# Engineering a nanobody against a PIN domain-containing protein

The target is a PIN domain-containing protein from a Micrarchaeota archaeon.

Target sequence: MKENYVLCDASSLISLTGACLDSVIDFFHDKFRVKFVVPQSVEYEAVARPLSLKTKIYCFSALRIQNLINKRAIEVVPESKDEKTKELMKQGNHIYHAAGKSLKLIQKGETEMLILSRELNIPSLLMDERTTRFLIESPITLKKHLEDEFHTHIMVNKKSLMSFSNRVKGMNVIRSTELVYTAYEEGFFSKFGSKESEAAEAALYRLKYAGCAVSFNELKEYSKMMK

Starting nanobody, numbered sequentially along the chain: EVQLAESGGGLVEPGGSLRLSCAASGRIEDFSRVGWGRQAPGKQRELVATIRRDGKINYVDSVKGRFTISRDNAKNTVYLQMNSLKPEDTAVYYCNARAWRFGKGLFDSWGQGTQVTVSS

All structures and binding outcomes here are computed predictions, not measurements.

## 1. Tryptophan 100 to leucine and phenylalanine 107 to valine

In the binder's CDR3 loop, Trp100 lies against the target's hydrophobic Val6, Phe28, Val34, Ile174 and Leu179, while Phe107 makes no consistent contact. Predicted binding is much stronger, and this mutant becomes the parent sequence.

Leu100 contacts target Ile174, Leu179 and Thr182. Binder Phe102 gains target Phe28, although binder Asn58 loses target Met225 and Met226. The smaller leucine may make room for Phe102, but neither mutation can be credited alone.

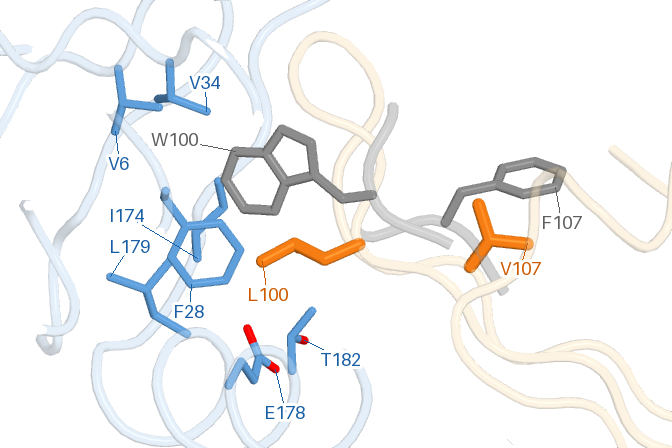
Tryptophan 100 to leucine and phenylalanine 107 to valine, with old side chains gray, new ones orange and target residues, including Ile174 and Leu179, blue. Dashes in these pictures mark polar contacts in a single prediction; only those that persist from model to model count as bonds in the text.

## 2. Arginine 98 to tyrosine

Arg98 in CDR3 meets a target helix, touching Tyr181 and Glu185, hydrogen bonding to Thr182 and forming a salt bridge with Glu185. The mutant ranks better and becomes the parent sequence.

Tyr98 gives up the salt bridge but keeps the hydrogen bond and rests against Tyr181, Thr182 and Glu185. Binder Arg33 gains a hydrogen bond to Tyr181. A broad ring with a polar tip probably fits this helix better than a flexible, charged chain.

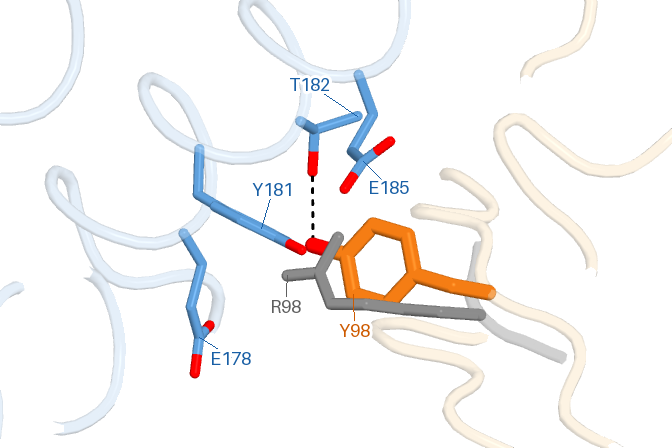
Arginine 98 to tyrosine, beside target Tyr181, Thr182 and Glu185.

## 3. Serine 32 to glutamate and phenylalanine 102 to aspartate

Ser32 in CDR1 hydrogen bonds to target Glu186, and Phe102 in CDR3 covers target Val6, Phe28, Val34, Ile174 and Leu179. Together the mutations are predicted to weaken binding greatly, so both are dropped.

No reliable binding pose emerges. Charge repulsion near Glu186 or a carboxylate on the hydrophobic patch could each be responsible.

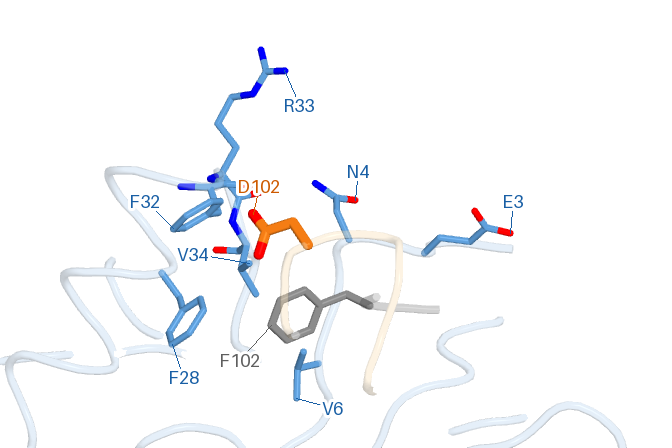
Phenylalanine 102 to aspartate, laid onto the parent's pose near target Val6, Phe28 and Val34.

## 4. Leucine 100 to phenylalanine

Binder Leu100 touches target Ile174, Leu179 and Thr182. With phenylalanine, predicted binding is reduced, and leucine stays.

Phe100 retains only Ile174, while nearby Phe102 of the binder loses Ile174 and Leu179. A bulky ring at position 100 seems to crowd Phe102, as tryptophan may have done.

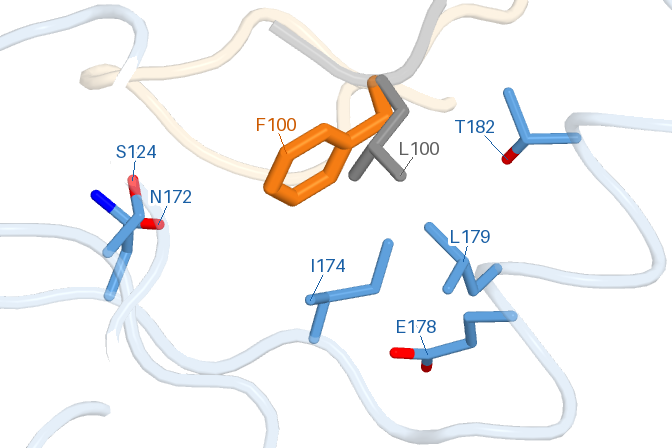
Leucine 100 to phenylalanine, with target Ile174, Leu179 and Thr182.

## 5. Tyrosine 59 to arginine and tyrosine 98 to histidine

Tyr59 in CDR2 only grazes target Lys227, whereas binder Tyr98 lies across target Tyr181, Thr182 and Glu185. This mutant ranks worse and is set aside.

Arg59 remains peripheral. His98 touches Tyr181 and hydrogen bonds to Glu185 but loses Thr182. The smaller ring is the likelier cause, although the paired mutations leave this uncertain.

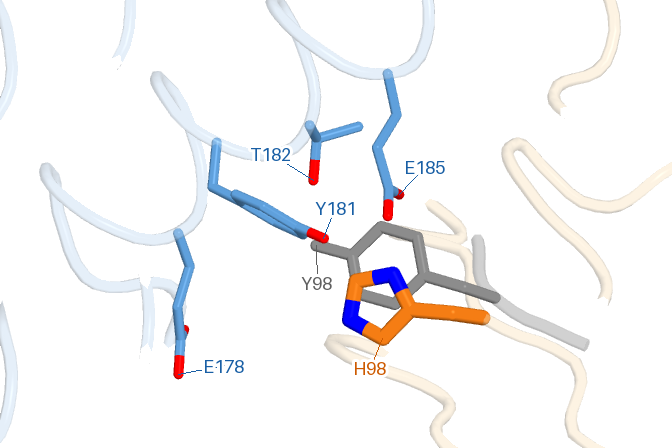
Tyrosine 98 to histidine, facing target Tyr181, Thr182 and Glu185.

## 6. Lysine 104 to glutamine

Lys104 in CDR3 makes marginal contact with target Ser124 and Asn172. Predicted binding is essentially unchanged, and the parent sequence is retained.

Gln104 is just as loosely engaged, which suggests that the positive charge contributes little.

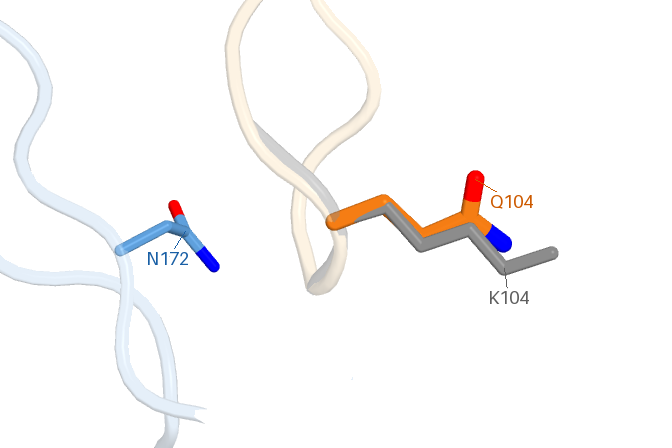
Lysine 104 to glutamine, near target Asn172.

## 7. Serine 32 to aspartate

Binder Ser32 sits against target Glu186 and hydrogen bonds to it. The mutant is predicted to bind far worse, so serine stays.

The nanobody can no longer be placed with confidence. Aspartate probably fails to replace serine as a hydrogen bond donor and repels the acidic helix. The same could apply to glutamate in mutant 3.

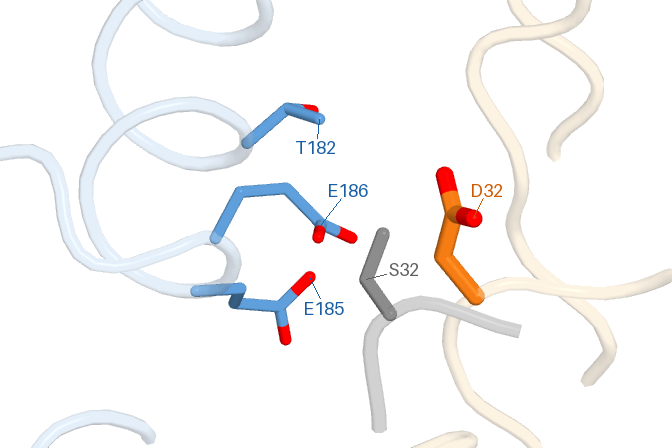
Serine 32 to aspartate, beside target Glu185 and Glu186.

## 8. Phenylalanine 102 to lysine

Binder Phe102 occupies the target's hydrophobic patch, including Phe28, Ile174 and Leu179. Predicted binding is much weaker with lysine, and the mutation is rejected.

Lys102 touches only target Asn4. Binder Leu100 loses target Leu179 and Thr182, and binder Gly103 loses its backbone hydrogen bond to target Ser124. The cost of burying a charge likely keeps lysine out of the patch and loosens the loop.

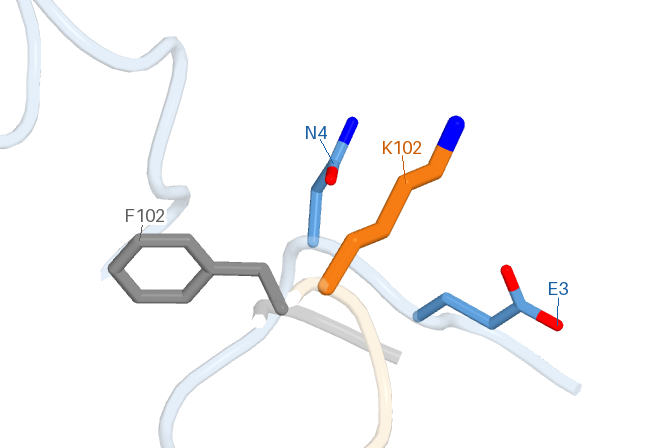
Phenylalanine 102 to lysine near target Glu3 and Asn4, with the parent laid onto the new pose.

## 9. Phenylalanine 102 to proline

The binder again gives up the ring that contacts target Val6, Phe28, Val34, Ile174 and Leu179. This mutant ranks about the same, and the parent sequence keeps phenylalanine.

Pro102 reaches target Asn4, Val6 and Val34. Unlike lysine, it is nonpolar, and its rigidity may compensate for covering less of the patch. The contacts alone do not explain this tolerance.

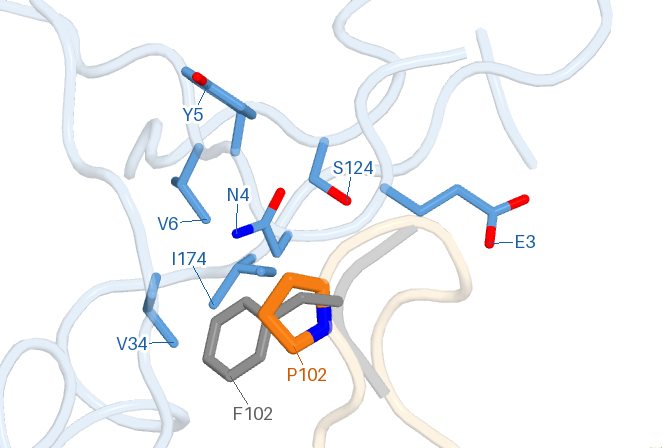
Phenylalanine 102 to proline, with target Asn4, Val6 and Val34.

## 10. Tyrosine 98 to glutamine

Binder Tyr98 spans target Tyr181, Thr182 and Glu185, hydrogen bonding to Thr182. Glutamine is predicted to weaken binding sharply and is not adopted.

Gln98 merely brushes Tyr181 and Glu185, and binder Arg33 loses its hydrogen bond to Tyr181. Polarity without the ring's packing surface appears insufficient.

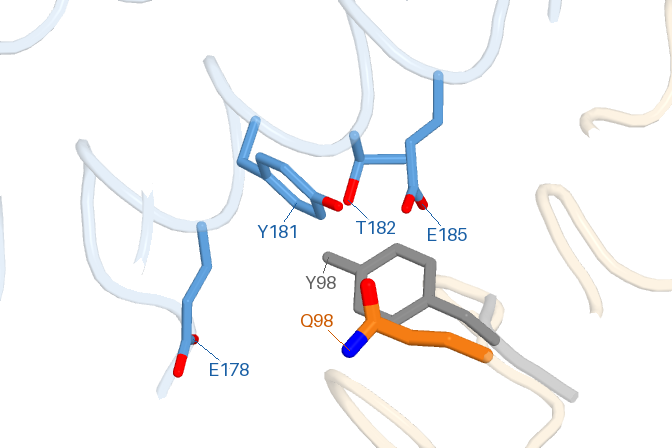
Tyrosine 98 to glutamine, opposite target Tyr181, Thr182 and Glu185.

## 11. Serine 32 to leucine and leucine 106 to phenylalanine

Binder Ser32 hydrogen bonds to target Glu186, while Leu106 in CDR3 lightly contacts target Arg133 and Glu178. The pair ranks far worse, and neither is carried forward.

The prediction gives no dependable pose. Leucine adds bulk and lacks serine's hydroxyl, so position 32 is a plausible cause, but an effect of Phe106 cannot be excluded.

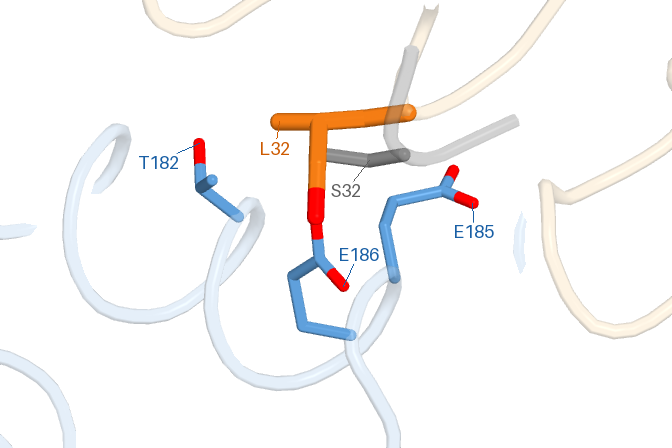
Serine 32 to leucine, near target Glu185 and Glu186.

## 12. Arginine 33 to histidine

Arg33 in CDR1 forms a salt bridge with target Glu185 and a hydrogen bond with target Tyr181. Predicted binding is weaker, so arginine remains.

His33 hydrogen bonds to Glu185, but the salt bridge and the bond to Tyr181 disappear. Binder Tyr98 also loses its packing against target Thr182. Arginine's reach and charge probably both matter.

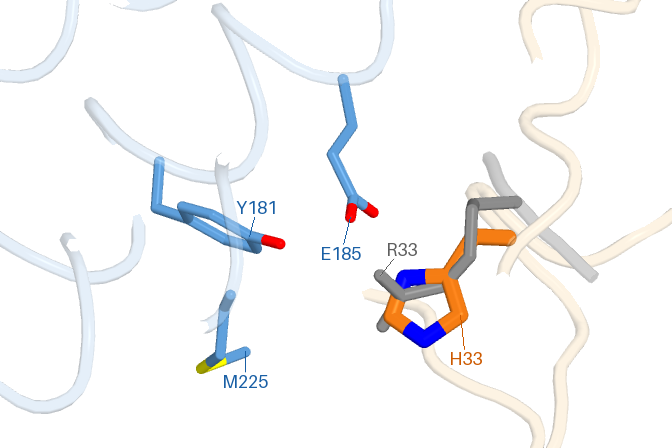
Arginine 33 to histidine, with target Tyr181 and Glu185.

## 13. Tyrosine 59 to lysine

Binder Tyr59 scarcely reaches target Lys227. The mutation leaves predicted binding about level, and the parent sequence stands.

Lys59 is equally peripheral. Its tolerated positive charge supports the inference that His98 caused the decline in mutant 5.

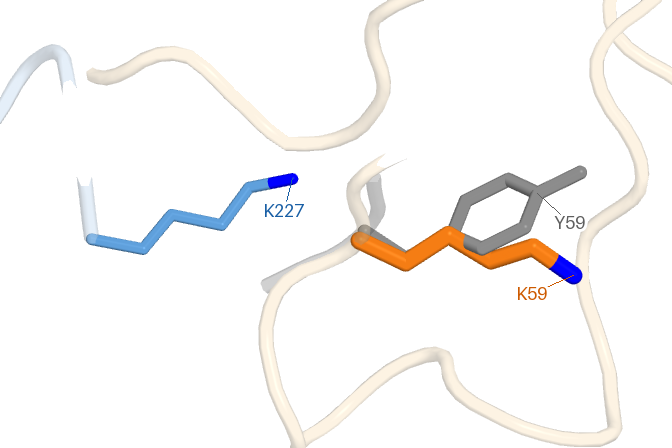
Tyrosine 59 to lysine, beside target Lys227.

## 14. Tyrosine 98 to arginine and phenylalanine 102 to proline

Binder Tyr98 rests on the target helix around Thr182, and binder Phe102 covers the hydrophobic patch. This mutant is predicted to bind much worse and is discarded.

The pose shifts. Arg98 restores its salt bridge with target Glu185, but Pro102 touches only target Asn4. Binder Leu100 loses target Leu179, and binder Arg33 and Gly103 lose hydrogen bonds to target Tyr181 and Asn172, respectively. The decline exceeds what mutants 2 and 9 suggest, so proline may be tolerated only while Tyr98 steadies the loop.

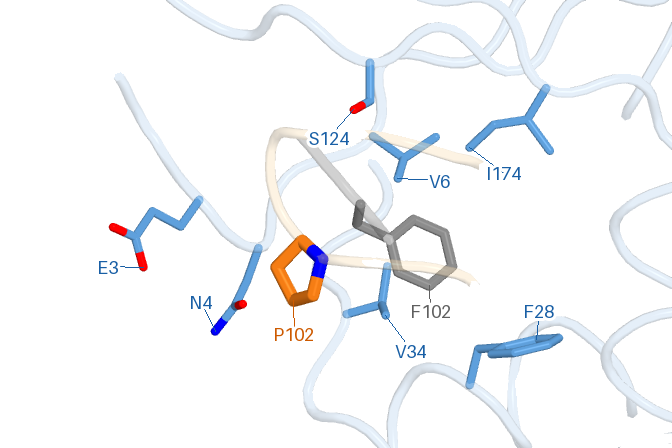
Phenylalanine 102 to proline, among target Asn4, Val6, Phe28 and Val34.

## What the target wants from a binder

The best design is mutant 2, which carries Tyr98, Leu100 and Val107. It ranks far better than the starting nanobody, and its interface is predicted with confidence.

Final sequence: EVQLAESGGGLVEPGGSLRLSCAASGRIEDFSRVGWGRQAPGKQRELVATIRRDGKINYVDSVKGRFTISRDNAKNTVYLQMNSLKPEDTAVYYCNAYALRFGKGLVDSWGQGTQVTVSS

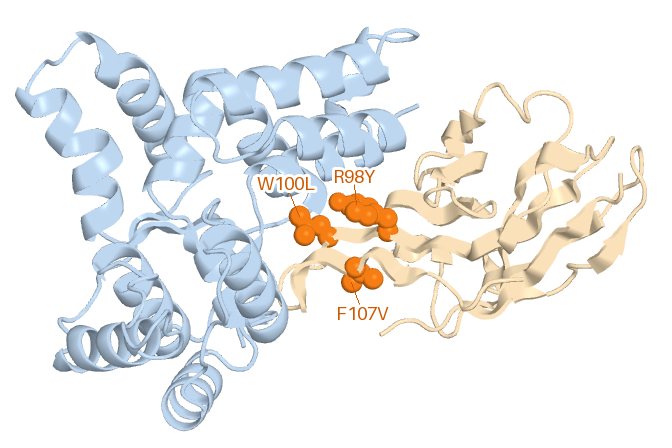
The final complex, with the target pale blue, the binder pale orange and side chains that differ from the start as orange spheres.

On the target's hydrophobic patch, the predictions favor leucine over an aromatic residue at binder position 100, alongside a nonpolar residue such as phenylalanine at 102. Along the target helix from Tyr181 to Glu186, they favor tyrosine at binder position 98, a long cationic arginine at 33 and a small, hydrogen-bonding serine at 32.

Untested binder residues complete the modelled interface. Arg52 and Lys56 pair with target Glu196, Arg53 pairs with target Glu186, Leu47 touches target Met225, and the Gly103 and Gly105 backbones hydrogen bond to target Asn172.

Binder positions 59 and 104 appear tolerant. The predictions disfavor an acid at 32, a charge at 102, extra bulk at 100 and shorter side chains at 33 or 98.